A minibinder for a bacterial DUF2314 domain-containing protein

The surface this binder covered was a patch of beta strands and neighbouring loops on a bacterial DUF2314 domain-containing protein, where a tryptophan, phenylalanines and prolines lay among charges of both signs. None of the binders was made or assayed, and all structures and binding effects are predictions.

Target sequence: MLSSAVARNDAFPDTFKIPSKERRSSLERGEAVQLLFDIETREAGKLIDRGIDRMWVIVIAVLPRGYQGVLDSDPGTAENLKLFRGDLIEFGPDHICKVDQPPEEFLKKEYGEYFQ

Starting binder, 93 residues: MKEAFKKLNELLKRIARQNDISPKNIKITFKINPTFVRVFAEDEDDPEAEFEVVFKKENGGKIVFDGLSIKFKKGGIPNWLREELKKLLKKIL

Structure prediction before any mutation:
Amino acid sequence: MLSSAVARNDAFPDTFKIPSKERRSSLERGEAVQLLFDIETREAGKLIDRGIDRMWVIVIAVLPRGYQGVLDSDPGTAENLKLFRGDLIEFGPDHICKVDQPPEEFLKKEYGEYFQ
Amino acid sequence: MKEAFKKLNELLKRIARQNDISPKNIKITFKINPTFVRVFAEDEDDPEAEFEVVFKKENGGKIVFDGLSIKFKKGGIPNWLREELKKLLKKIL
């Protein structure tokens, strides 16, 4: 499902940049990350397409070795992924390719069950 | 009006950077028809640095986000940026 942002950065260091290991390891609740979803499209069990979708997840919990977040992007091909905005995603620092900060008002309004 | 275009340009540059596109001179082009609005952002010096945000028009002009296309792939922008784009497009269109 998730592919390594570190591995992609190692392969393409000049064109695919990621935050420092320190930054990726020190996220807090309410920060958002971009993750790489490796998506396969199959027809009758045969692989017909494969690609990377960049999607955003908002951190709702910091775990001992990673994070749990809520998906805040619409998947590119929702019917073939069984992924929906609002789904819970677990991930590690090595999966993170970008970091951003949603507005506090948005977090409380859209994800009030996680942010008070 | 000028403030809304400035904010739109800043958001499009932010989205570009989030996708490893370096928009030095972002050119914004609108393609409008009865069923959708497409906003193209491209770097005139790098033809591969481009992306497209599409909104559908429903029910007499209601704008609904339809997708983001970056270099032959679809992906999501975060919902908080999508909402800000919708607000700015409503002010411009």

At the outset, the binder's first helix and the following loop presented Arg14, Gln18 and Asp20 to the target. A later loop and the start of the second helix added Pro78, Asn79 and Trp80. Each round altered the working design, the best binder up to that point, and was compared with it.

Round 1. Gln18Glu came out behind in the prediction. In the first helix, the glutamine had hydrogen-bonded to target Asp100 and, through its backbone, to target Gln34 and Arg54. Glutamate still rested on target Trp56 but lost those bonds, and its negative charge was probably unwelcome beside Asp100. Binder Asp20 also lost touch with target Phe16 and Lys17.

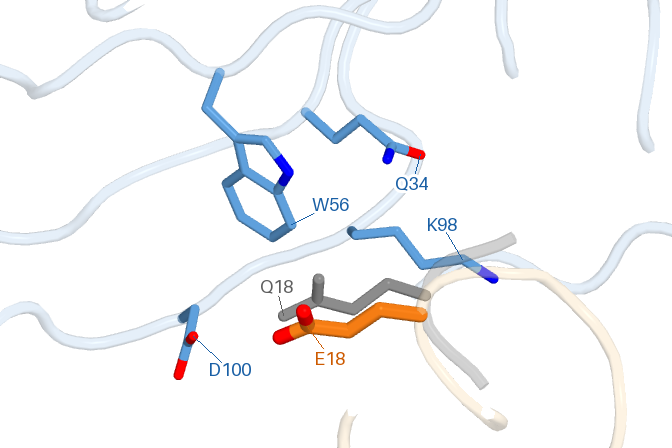
Gln18Glu, with the old side chain in gray, the new one in orange, and target Gln34, Trp56, Lys98 and Asp100 in blue. These views use one predicted model apiece and draw its polar contacts as dashes; some don't hold up in repeat predictions, and the text doesn't count them.

Round 2. Next door, Asn19Glu was predicted to be harmful. The asparagine had only grazed target Gln34 and Arg54, and the variant could not be placed reliably on the target, so the contacts left the cause open.

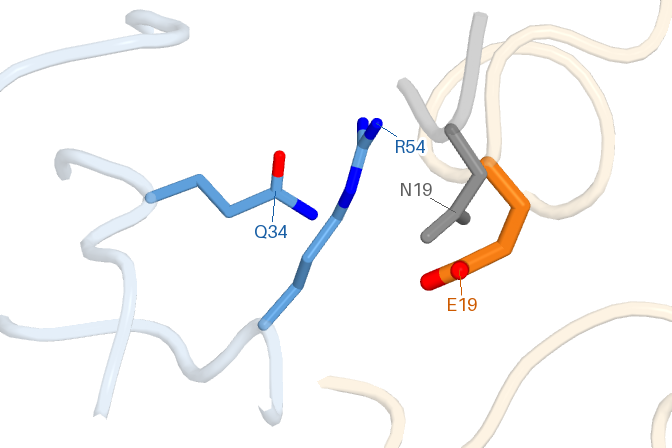
Asn19Glu beside target Gln34 and Arg54.

Round 3. Arg82Val, in the second helix, came out ahead in the prediction and was kept. The arginine had formed a salt bridge with target Asp74 while sitting close to target Arg85; valine made no lasting contact. Relief from repulsion between the arginines may have outweighed the lost bridge.

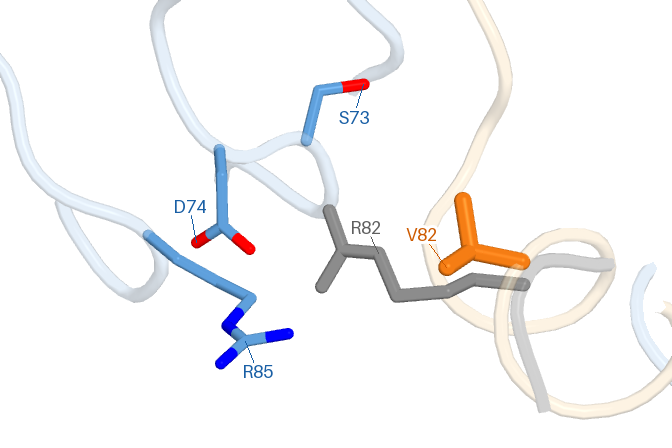
Arg82Val with target Ser73, Asp74 and Arg85.

Round 4. The prediction put the loop substitution Ile77Val behind. A hydrogen bond from this residue's backbone to target Ser73 faded to a glancing contact. The smaller side chain may have let the loop settle differently.

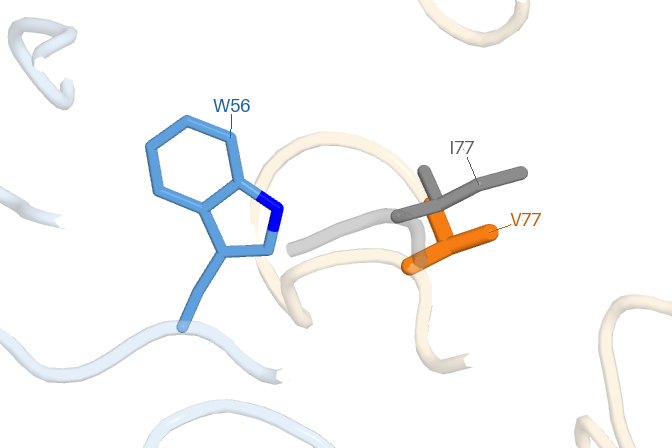
Ile77Val near target Trp56.

Round 5. Lys74Glu, a charge reversal in the same loop, was predicted to be helpful and joined the working design. Lysine had paired with target Asp53. Glutamate instead formed a salt bridge with target Arg8 and lay against target Ile52 and Arg54, suggesting that an acid better suited those arginines. Binder Arg14 and Asn19 also gained hydrogen bonds, to the backbone of target Gln101 and to target Gln34 respectively.

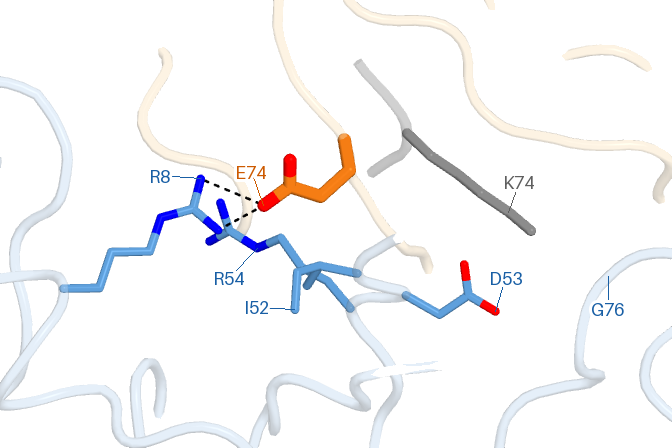
Lys74Glu among target Arg8, Ile52, Asp53 and Arg54.

Round 6. Val54Leu, in the binder's third strand, was predicted to be harmless, but brought no gain and was not kept. Neither hydrophobic side chain engaged the target consistently.

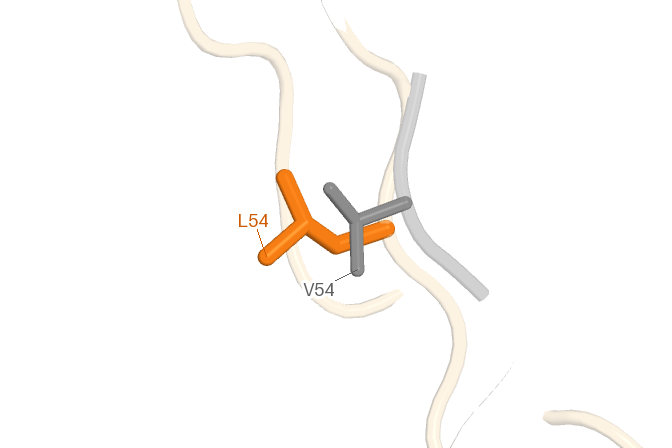
Val54Leu, with no target residue near enough to draw.

Round 7. Glu74Trp + Trp80Glu came out far behind in the prediction, with no dependable binding pose. The pair removed both the acid that bridged to target Arg8 and the second helix's large ring, which had nestled against target Trp56, Pro102, Pro103 and Phe106. A charge would plausibly fit that nonpolar patch poorly, though neither substitution was tried alone.

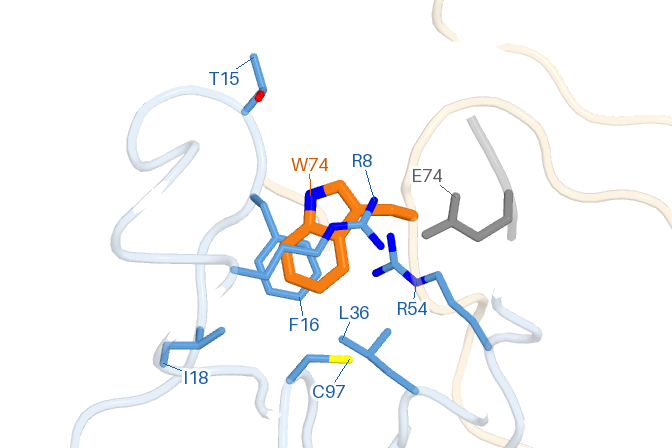
Glu74Trp laid onto the earlier design's pose, near target Arg8, Phe16 and Arg54.

Round 8. Phe51Ile, in the third strand, was predicted to be harmful. Neither residue held a contact with the target, so the interface offered no direct explanation. The ring may have supported the binder's own fold.

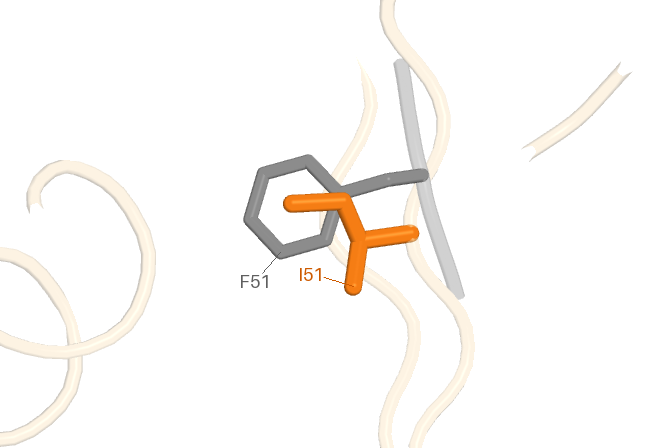
Phe51Ile, with no target residue within drawing range.

Round 9. With Asp20Arg, the binder fell far behind in the prediction. This loop aspartate had formed salt bridges with target Arg54 and Lys98 and a hydrogen bond to the backbone of target Lys17. The variant had no trustworthy placement, probably because a positive side chain now faced a positive site.

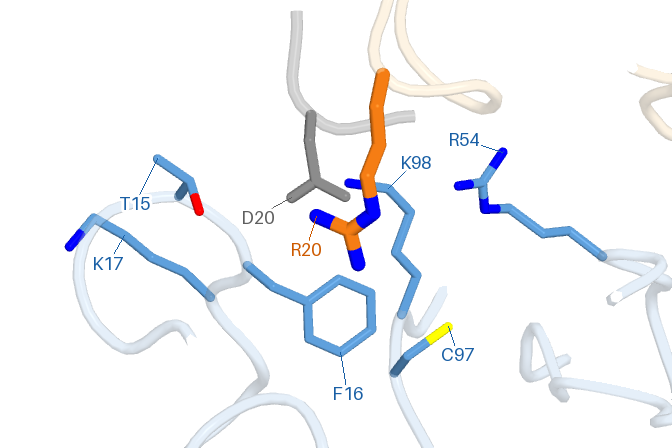
Asp20Arg with target Phe16, Lys17, Arg54 and Lys98.

Round 10. Asn19Gln + Gly75Asp was predicted to be very harmful. The longer amide lost the hydrogen bond to target Gln34, while the new loop aspartate sat near the like charge of target Asp53. Binder Glu74 also let go of target Arg8, Ile52 and Arg54. Repulsion may have displaced the loop, but either substitution could have contributed.

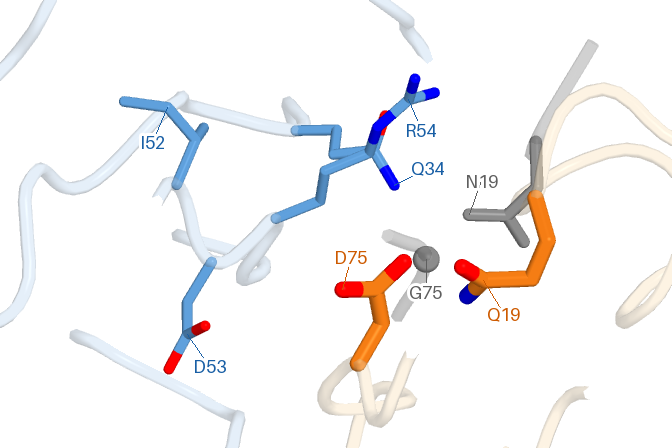
Asn19Gln + Gly75Asp with target Gln34, Ile52, Asp53 and Arg54.

Round 11. Arg14Glu + Gly75Leu came out far behind in the prediction. In the first helix, arginine had bridged to target Asp100 and bonded to the backbone of target Gln101; glutamate instead set acid against acid. The loop leucine, like glycine before it, only brushed target Arg54. Charge reversal seemed the likelier cause, although losing glycine's flexibility could also have mattered.

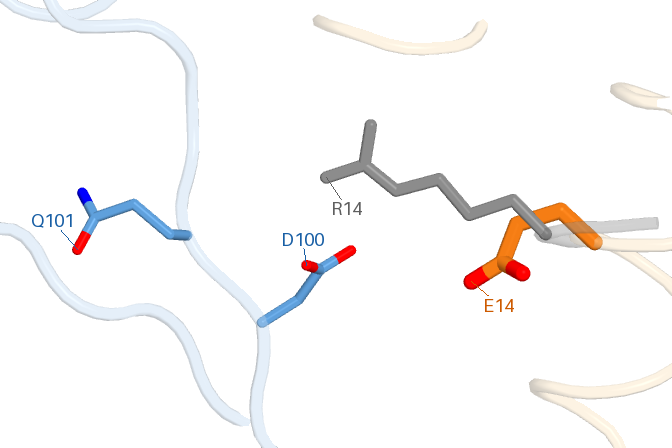
Arg14Glu beside target Asp100 and Gln101.

Round 12. Lys73Arg came out about level in the prediction, and the working design stayed unchanged. The loop lysine had skimmed target Thr15, whereas arginine lay near target Arg54. That meeting of like charges apparently cost little.

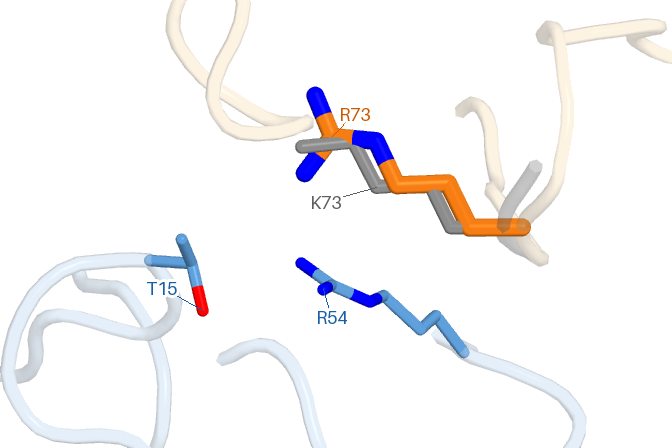
Lys73Arg with target Thr15 and Arg54.

Round 13. Pro78Ala, just before the second helix, was predicted to be harmful. Both residues leaned on target Trp56, so the contact itself survived. Proline may have covered the aromatic ring better or held the loop more firmly.

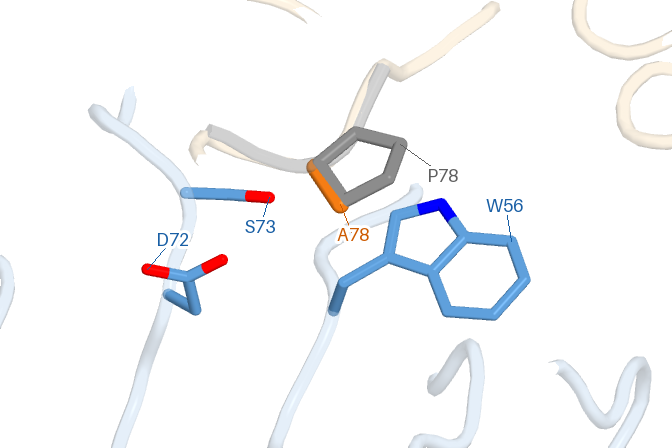
Pro78Ala with target Trp56, Asp72 and Ser73.

Round 14. The prediction placed Glu74Arg behind. Arginine exchanged the loop's contacts with target Arg8, Ile52 and Arg54 for salt bridges to target Asp49 and Asp53, and the hydrogen bonds gained in round 5 disappeared. Both positive residues tried here thus trailed glutamate, suggesting that the choice of partner mattered more than simply having a salt bridge.

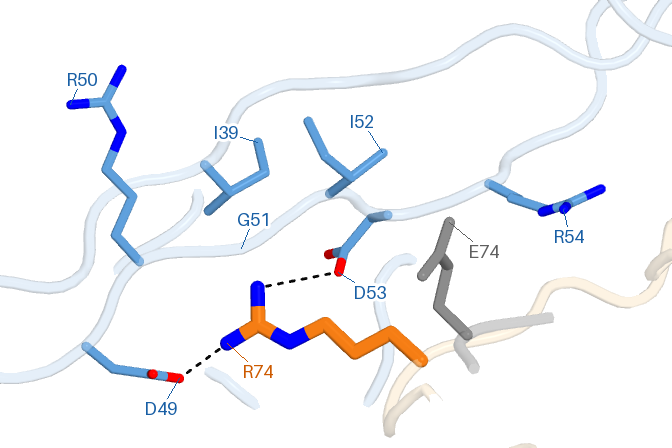
Glu74Arg among target Asp49, Ile52, Asp53 and Arg54.

Round 15. Asp20Val + Asn79Leu was predicted to be very harmful, and the pose became uncertain. Valine could not replace the aspartate's salt bridges to target Arg54 and Lys98. At the start of the second helix, the asparagine had hydrogen-bonded to target Arg85 and, through its backbone, to target Asp72. Hydrophobic residues probably suited these polar sites poorly, but their effects could not be separated.

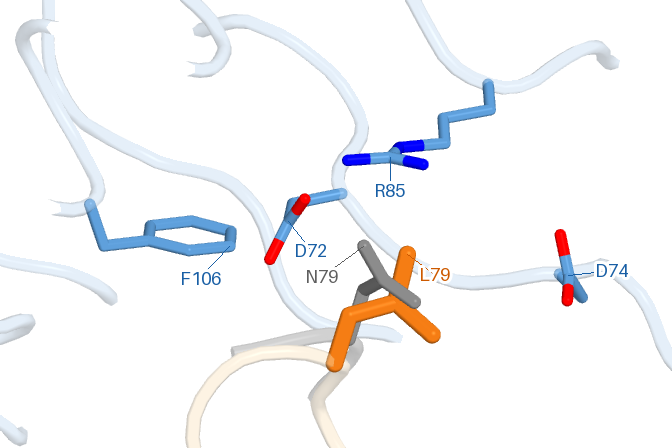
Asn79Leu with target Asp72, Asp74, Arg85 and Phe106.

Round 16. Asp45Lys + Leu81Gln came out ahead in the prediction and was carried forward. Loop position 45 had no persistent target contact before or after. In the second helix, leucine had made none either, and glutamine only just reached target Asp100, while binder Arg14 lost its bond to target Gln101. These contacts did not explain the gain, and neither substitution could be credited alone.

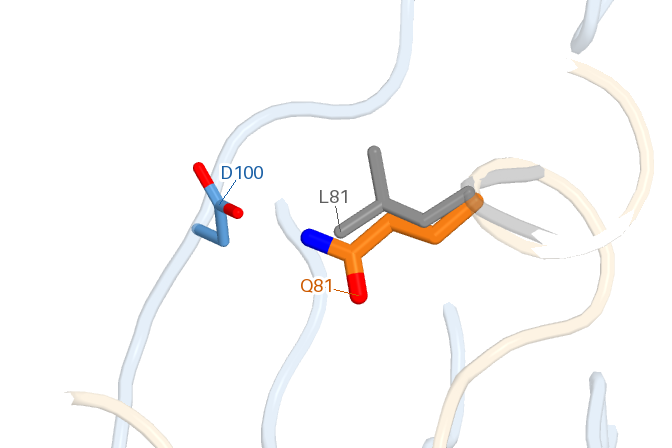
Leu81Gln near target Asp100.

The best design overall carried Asp45Lys + Lys74Glu + Leu81Gln + Arg82Val. It came out far ahead of the starting binder in the prediction, with a confidently modelled interface.

Final sequence: MKEAFKKLNELLKRIARQNDISPKNIKITFKINPTFVRVFAEDEKDPEAEFEVVFKKENGGKIVFDGLSIKFKEGGIPNWQVEELKKLLKKIL

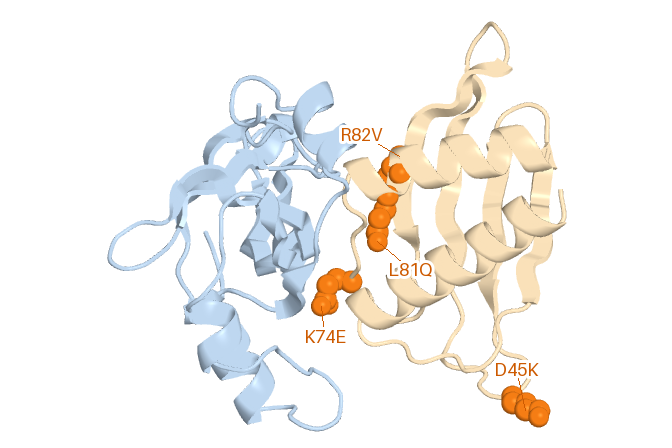
The final complex, with the target in pale blue, the binder in pale orange, and side chains that differ from the start as orange spheres.

For this target, the predictions favored charges matched to their local partners: binder Arg14 against target Asp100, binder Asp20 against target Arg54 and Lys98, and binder Glu74 against target Arg8 and Arg54. They favored neutral amides at binder Gln18, Asn19 and Asn79, hydrogen-bonding to target Asp100, Gln34 and Arg85 respectively. Nonpolar packing came from rings, with binder Pro78 on target Trp56 and binder Trp80 on target Pro102, Pro103 and Phe106. The case for binder Arg14, Asn79 and Trp80 rested on contacts and paired substitutions only.

Elsewhere in the binder, the predictions favored valine over arginine at 82, and keeping Phe51, Ile77 and, less certainly, Gly75. The choices they counted against were glutamate at 18 or 19, a positive charge at 20 or 74, and combinations that put an acid at 14, 75 or 80.